Student: Methionine turns up again and again in this binding site, on a KOW domain-containing protein from Bacteroidota. The target sequence, possibly one domain of the protein, is: MKKWYVAYVLSRHEKKTAERLTKMGIENFLPVQEEIRQWTHRRQKVTRVVIPMMIFVHATPQERAEVLTLSSVSRYMVLRGEHTPAVIPDLQMERFKFMLDYSEEAVEMCSTPLAPGEMVRVIKGPLAGMEGELVNVDGRSKVVVRLEMLGYAGVDMPVGFVEAVK

The starting minibinder is: EDEEEEDEEIKNEYKEYLEEMKEEGEVRQLIRTQFFFFFLYQFFEEQGNDRLARMFFSLIQFLSRLIEEGIEEEEERRRRQ

Modelled complex:
Amino acid sequence: MKKWYVAYVLSRHEKKTAERLTKMGIENFLPVQEEIRQWTHRRQKVTRVVIPMMIFVHATPQERAEVLTLSSVSRYMVLRGEHTPAVIPDLQMERFKFMLDYSEEAVEMCSTPLAPGEMVRVIKGPLAGMEGELVNVDGRSKVVVRLEMLGYAGVDMPVGFVEAVK
Amino acid sequence: EDEEEEDEEIKNEYKEYLEEMKEEGEVRQLIRTQFFFFFLYQFFEEQGNDRLARMFFSLIQFLSRLIEEGIEEEEERRRRQ
């Protein structure tokens, strides 16, 4: 009965929208990660929205319509040429949530592009099946893999999660 | 037709937001956002939704430029010290 849908929301209104949906009794998921910010004399933990202008809602058809009554919600993502909102299968949503938790500390900034390294394939974990470039190997148990399309984004993962491709 | 115009509107709103993040020096957040756009791109490509996949692919490429610029600006600031 409930299915996962993806709604576009006004920028910088994502958290408020999530709070309103929760008050309405509509299950929702807003991807956030913690960040530590240095203030004058104190460190403060803040939560950062990872994907701006987007929220996931787990809704019945009636609840789906109710979400659109919020002024901060513009529309759902729809499939090609259709009026029916795209549905994220429950399994895919679970994988996304797992990857969000996994990547909170695993995604690192590569400060400079390195020369192309050994190509690897991810064989375990939420990114299994993806191919990437090995960027850093300074740990005996972990490596940093740059996914082919992401340029500067590196993902820290255990060395046992990858294997050489070429 | 109407879908292409909506996609362009959404892309422009994302680009404006992401430019503000770059100007605020939030390069790590840009990288995190790009990572999750890549996940969405792969999902929609597997579902055969070329329209949404192309939109996220375009945003990933736009982010690559912003991230590169942000890294260069950060390095330049460091050299001035």

How should I read the outcomes?

Tutor: Both the structures and the binding effects are computed, and only experiments could confirm them. Each trial mutates the best design so far, the template, and is compared with it.

Student: The first trial is F35A. In the binder's second helix, F35 rests against target M99, S103, V107, L127 and V155. What happens?

Tutor: Computed binding goes down. Alanine makes no lasting target contact, probably because a methyl group cannot fill the mostly hydrophobic space the ring occupies.

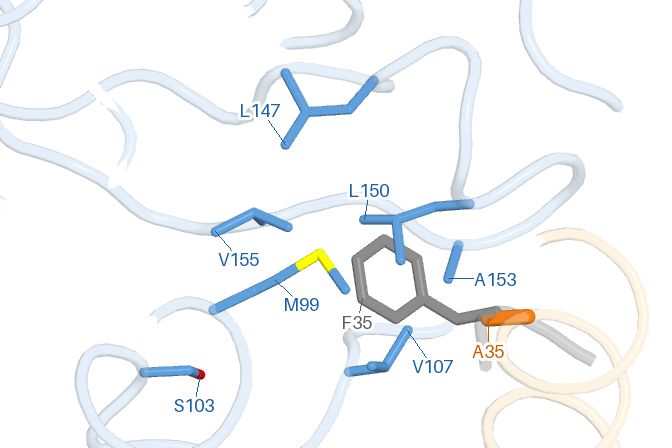
F35A near target M99, V107 and V155, with the old side chain gray, the new one orange and target residues blue. These views use one predicted model apiece and draw its polar contacts as dashes; the description keeps to bonds found in a majority of the models.

Student: What about I67M, in the third helix, where isoleucine touches target Y152?

Tutor: It ranks worse. Methionine loses that contact, so the stiffer, branched isoleucine may sit better against the ring.

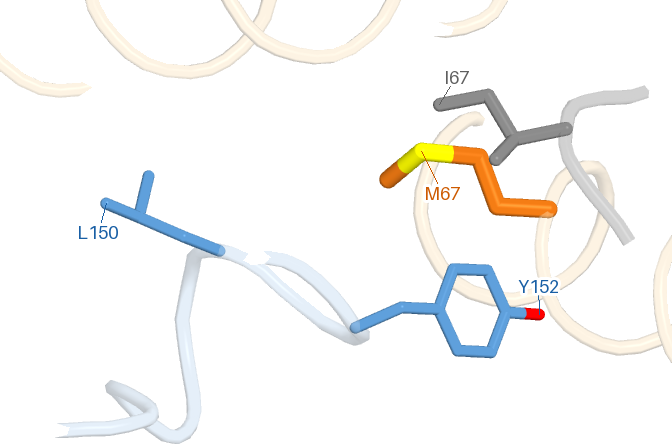
I67M beside target L150 and Y152.

Student: E13V changes a first-helix glutamate lying against target M53.

Tutor: That is a predicted loss. Valine still touches M53, so the local contact doesn't explain it. Elsewhere, binder I10 loses target R75, and binder Y17 loses target S11 and R12.

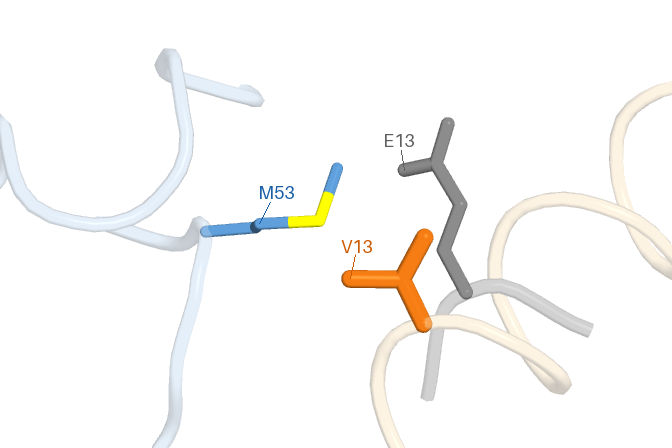
E13V beside target M53.

Student: Next is R28M/I71Y. Binder R28 grazes target V107 and M109, while I71 leans on target M109 and Y152.

Tutor: It ranks far worse, and no reliable bound arrangement emerges. Tyrosine might crowd the space isoleucine occupies, but the two mutations cannot be separated.

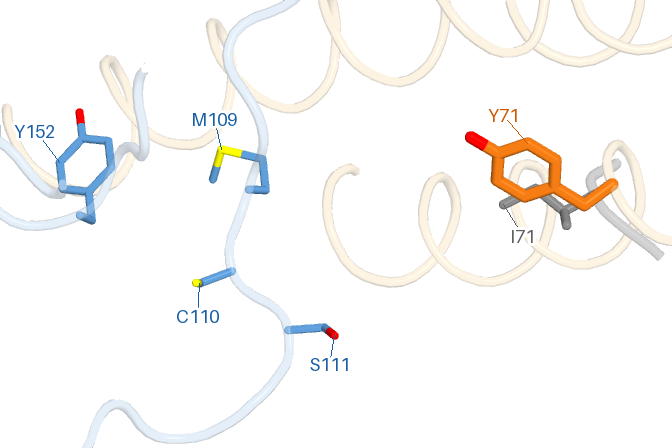
I71Y near target M109, S111 and Y152.

Student: And Q34L/E75D? Binder Q34 contacts target L150, and E75 only brushes target S111.

Tutor: This is expected to be a weaker binder, so the starting design remains the template. Leucine keeps the L150 contact, while aspartate has no stable partner. First-helix contacts with target G81, R75 and S11 disappear, for no obvious reason.

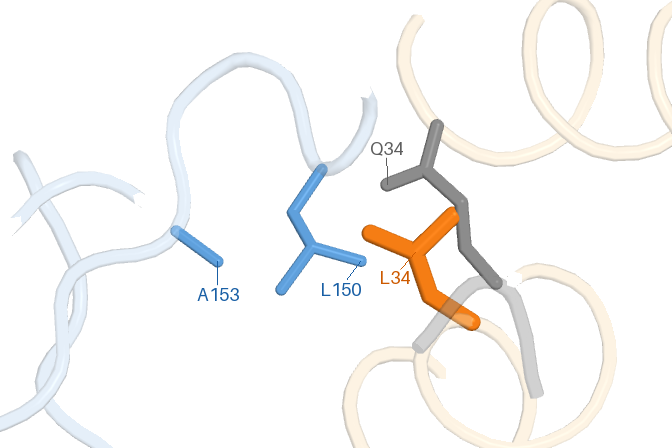
Q34L near target L150 and A153.

Student: In E6K/F36A, binder E6 starts with a salt bridge to target R75, and F36 sits among target V50, I51, M99 and L100.

Tutor: The pair ranks better and becomes the template. Lysine has no steady partner, and alanine touches target I51 and F96. Binder Q29 and R32 gain contact with target Q33. Removing the ring may let the second helix settle differently, though neither mutation is tested alone.

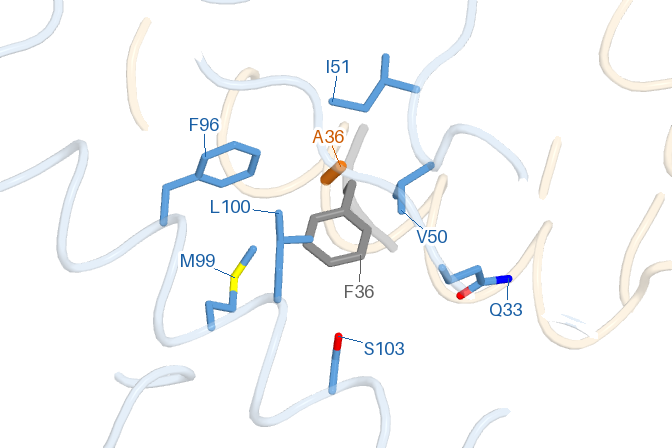
F36A among target V50, I51, F96, M99 and L100.

Student: What does Q34L do by itself on this template, where glutamine again touches target L150?

Tutor: Computed binding is about unchanged, and the mutation is not kept. Leucine also touches L150, apparently with no advantage. That casts suspicion on E75D in the earlier pair, but the templates differ.

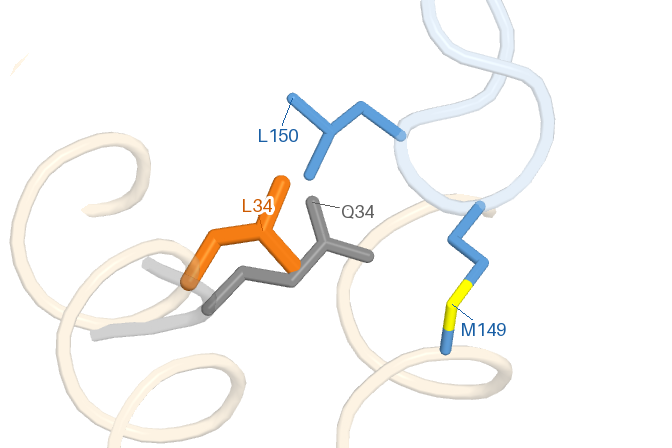
Q34L beside target M149 and L150.

Student: Y41L/F56R changes two binder aromatics: Y41 on target M149, and F56 on target M54 and M77.

Tutor: The predicted loss is large, and the binder cannot be placed with confidence. A charge facing two methionines is a plausible cause, although losing the tyrosine could also matter.

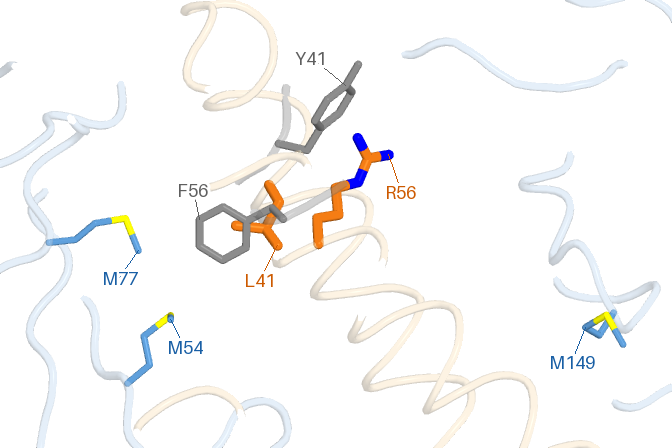
Y41L/F56R near target M54, M77 and M149.

Student: How about M21E? That first-helix methionine scarcely reaches target R48.

Tutor: Computed binding goes up, and M21E joins the template. The glutamate forms salt bridges with target R37 and R48. Target E35 is also close, but attraction to two arginines seems to outweigh that repulsion.

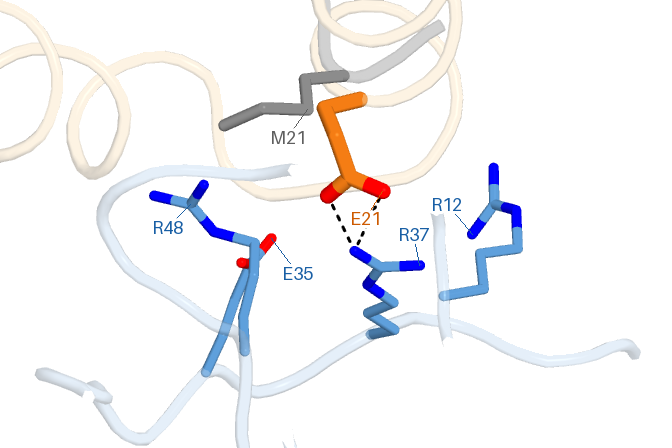
M21E among target R12, E35, R37 and R48.

Student: Then F56K/E68H, with binder F56 against target M54 and M77, and E68 against target Y152?

Tutor: It ranks far worse, with no trustworthy model of the complex. Again a positive charge replaces the ring in a hydrophobic patch, which is suggestive, but the histidine may contribute.

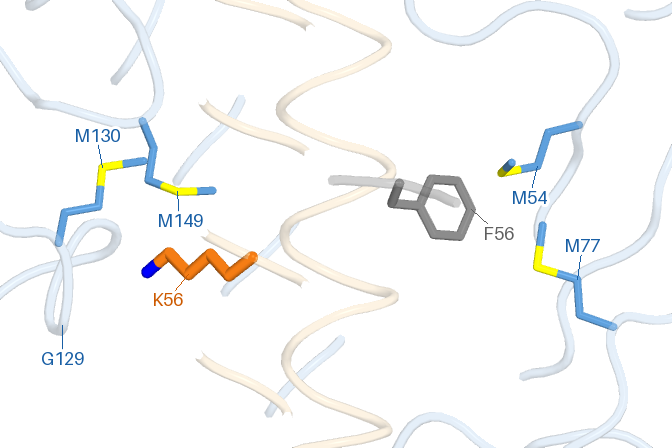
F56K, laid onto the earlier design's pose, near target M54 and M77.

Student: In E24Q/N49L, binder E24 has a salt bridge to target R37, and loop residue N49 touches target L79.

Tutor: Computed binding falls sharply. Neither replacement holds a contact, the binder shifts, and its E21 also loses target R37. Either the missing charge or an altered loop could be responsible.

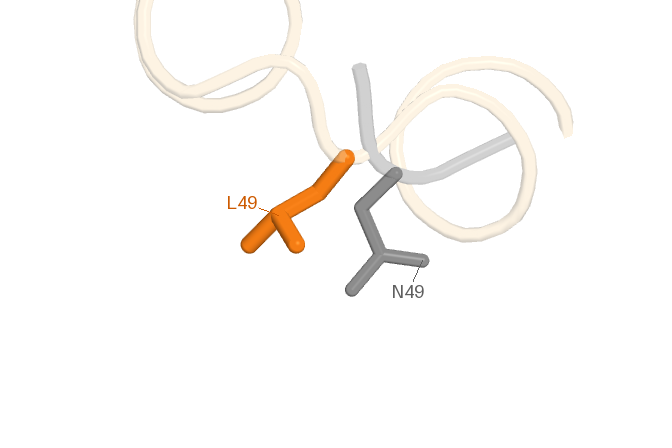
N49L, with the old binder laid onto the new pose.

Student: What about F38L/F57L? Binder F38 touches target M130 and M149, and F57 also touches M149.

Tutor: It ranks about the same, so the template stands. The leucines preserve those contacts, and L38 also reaches target L150. A sizeable hydrophobic side chain seems sufficient here, aromatic or not.

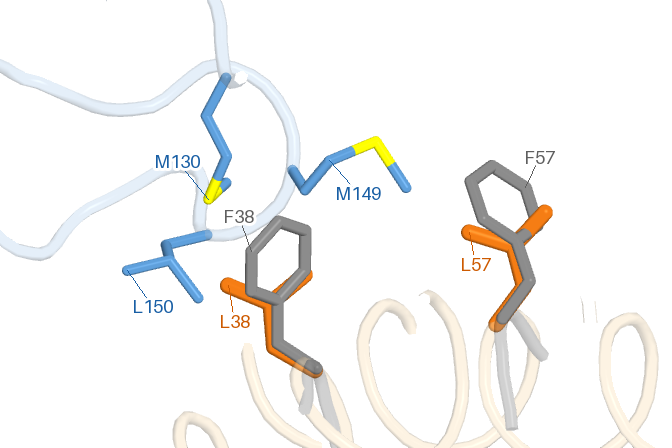
F38L/F57L beside target M130, M149 and L150.

Student: F38S/I60L changes that same F38, along with binder I60, another neighbor of target M149.

Tutor: This is expected to be a much weaker binder. Neither new residue keeps a contact, and binder Y41 loses M149 too. Since leucine serves at position 38, serine is probably too small and polar, though I60L may share the blame.

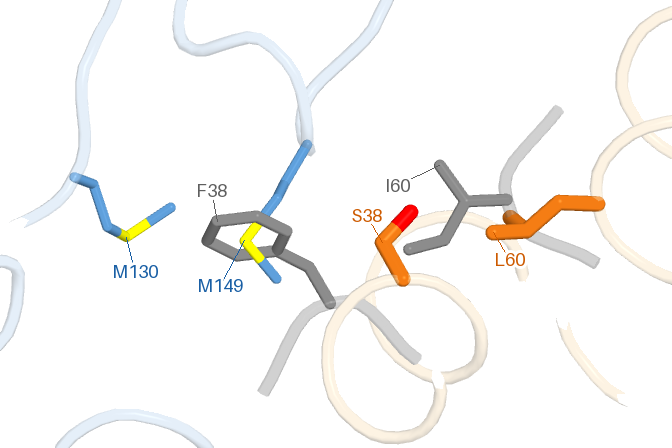
F38S/I60L beside target M130 and M149.

Student: And N12E/M55F? Binder N12 has no regular target contact, and M55 just grazes target Y8.

Tutor: There is a large predicted loss. Neither replacement engages the target, yet the binder moves and loses second-helix contacts with target Q33, V107 and I88. The contacts at the mutated positions don't explain this.

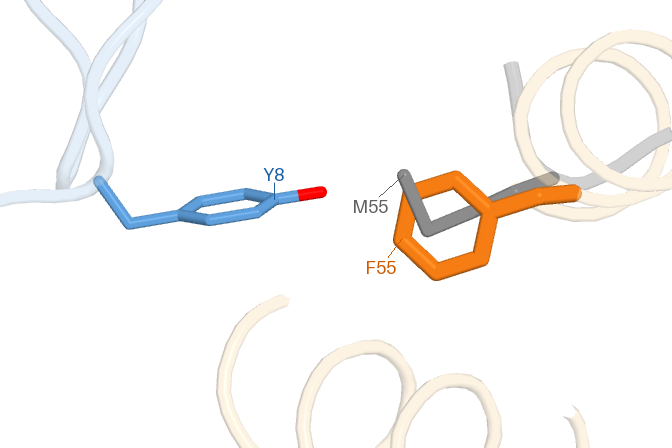
M55F near target Y8.

Student: In R28E/F39W, binder R28 has no stable partner, while F39 lies against target I88, Q92 and F96.

Tutor: The pair ranks far worse. Glutamate finds no partner, and the binder shifts, with tryptophan on target M99 and L100 and binder E21 parted from target R37. The charge reversal, the larger ring or their combination could drive the shift.

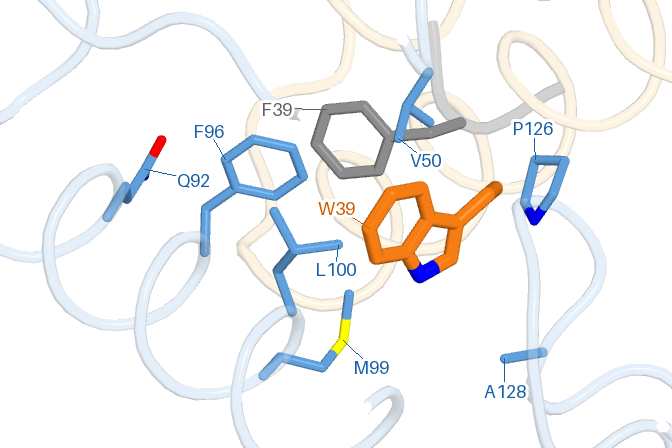
F39W near target Q92, F96, M99 and L100.

Student: Next is E21Y/F56V. Binder E21 pairs with target R37 and R48, and binder F56 covers target M54 and M77.

Tutor: It is predicted to impair binding severely. Tyrosine lies against R48 and hydrogen-bonds to target Q33 and the V49 backbone, but that position's salt bridges are gone. Valine seems too short to reach the methionines. Both losses may count.

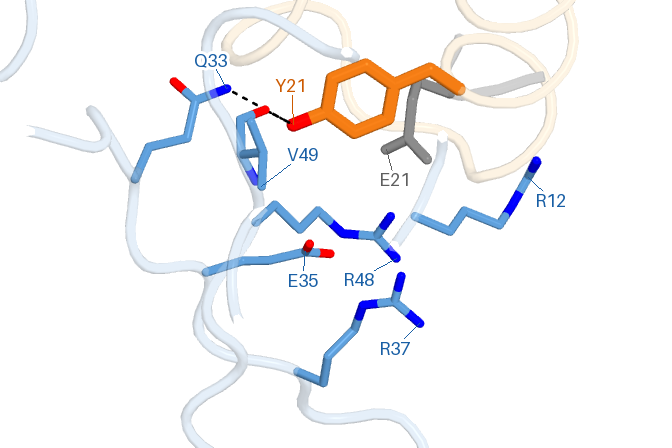
E21Y among target Q33, R37, R48 and V49.

Student: What does R51E do? That third-helix arginine only skims target V78.

Tutor: Computed binding holds about level, and the mutation is not kept. Glutamate forms a salt bridge with target R80, but the cost of shedding water may offset the attraction.

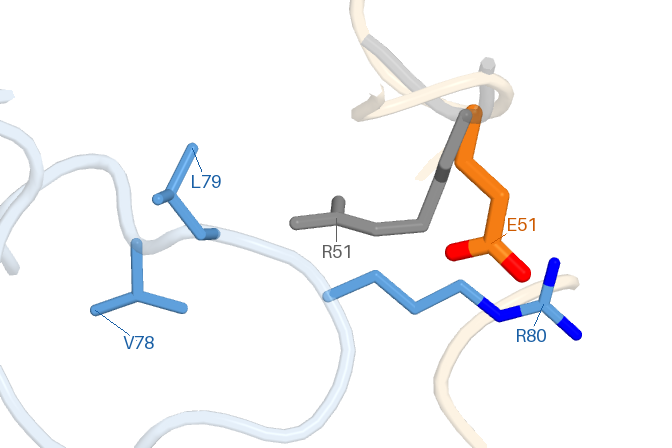
R51E near target V78, L79 and R80.

Student: And Q29K/F39W? Binder Q29 touches target Q33 and E35, and its backbone hydrogen-bonds to target Q33 and R48. Binder F39 still meets target I88, Q92 and F96.

Tutor: This is a predicted gain, and both mutations are kept. Lysine retains the Q33 and E35 contacts, loses the R48 bond and adds one to the backbone of target E34. Tryptophan keeps the phenylalanine's neighbors and adds target M99, perhaps filling the site better. Neither earns the credit alone, but tryptophan evidently can fit, so the earlier loss probably involves R28E.

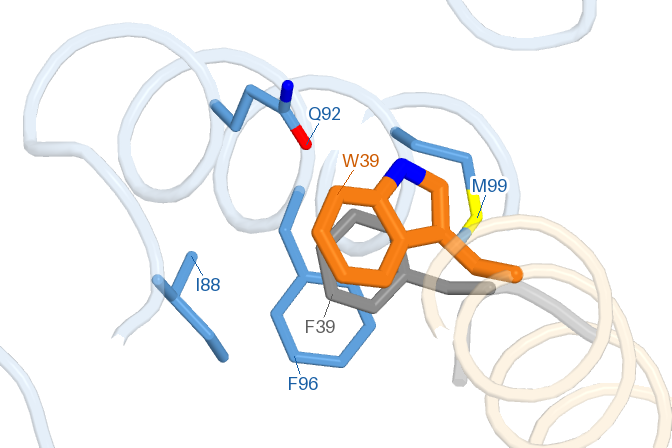
F39W among target I88, Q92, F96 and M99.

Student: Which design is best overall?

Tutor: The one carrying E6K/M21E/Q29K/F36A/F39W. It ranks far better than the start and has a confidently predicted interface. Its sequence is: EDEEEKDEEIKNEYKEYLEEEKEEGEVRKLIRTQFAFFWLYQFFEEQGNDRLARMFFSLIQFLSRLIEEGIEEEEERRRRQ

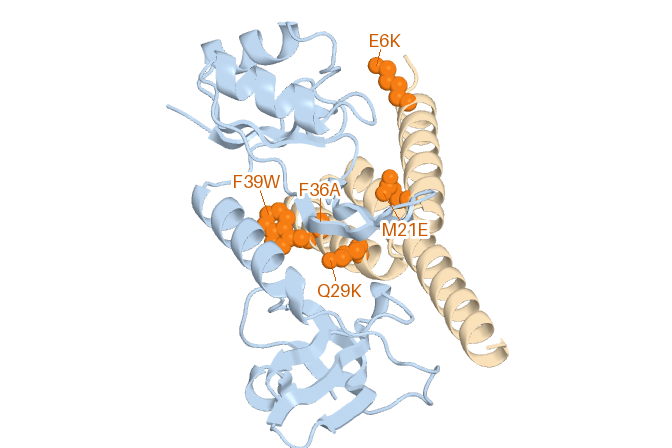
The final complex, with the target pale blue, the binder pale orange and side chains that differ from the start as orange spheres.

Student: So what does this target want from a binder?

Tutor: The predictions favor a hydrophobic second helix at the center of the interface. That means a large side chain like F35 against target M99, V107 and V155, and an aromatic at binder position 39 against target I88 and F96. Position 36 can be as small as alanine. Positions 38 and 57 accept phenylalanine or leucine against target M149. In the third helix, the predictions favor keeping I67, and probably F56 against target M54 and M77.

Among polar contacts, they favor glutamate at binder position 21, and probably 24, facing the target's arginine cluster of R12, R37 and R48. Lysine at binder position 29 fits beside target Q33 and E35.

They argue against alanine at binder position 35, valine at 13 and methionine at 67. From paired mutations, and so less certainly, they also argue against serine at 38, a charged or small residue at 56, and replacing R28.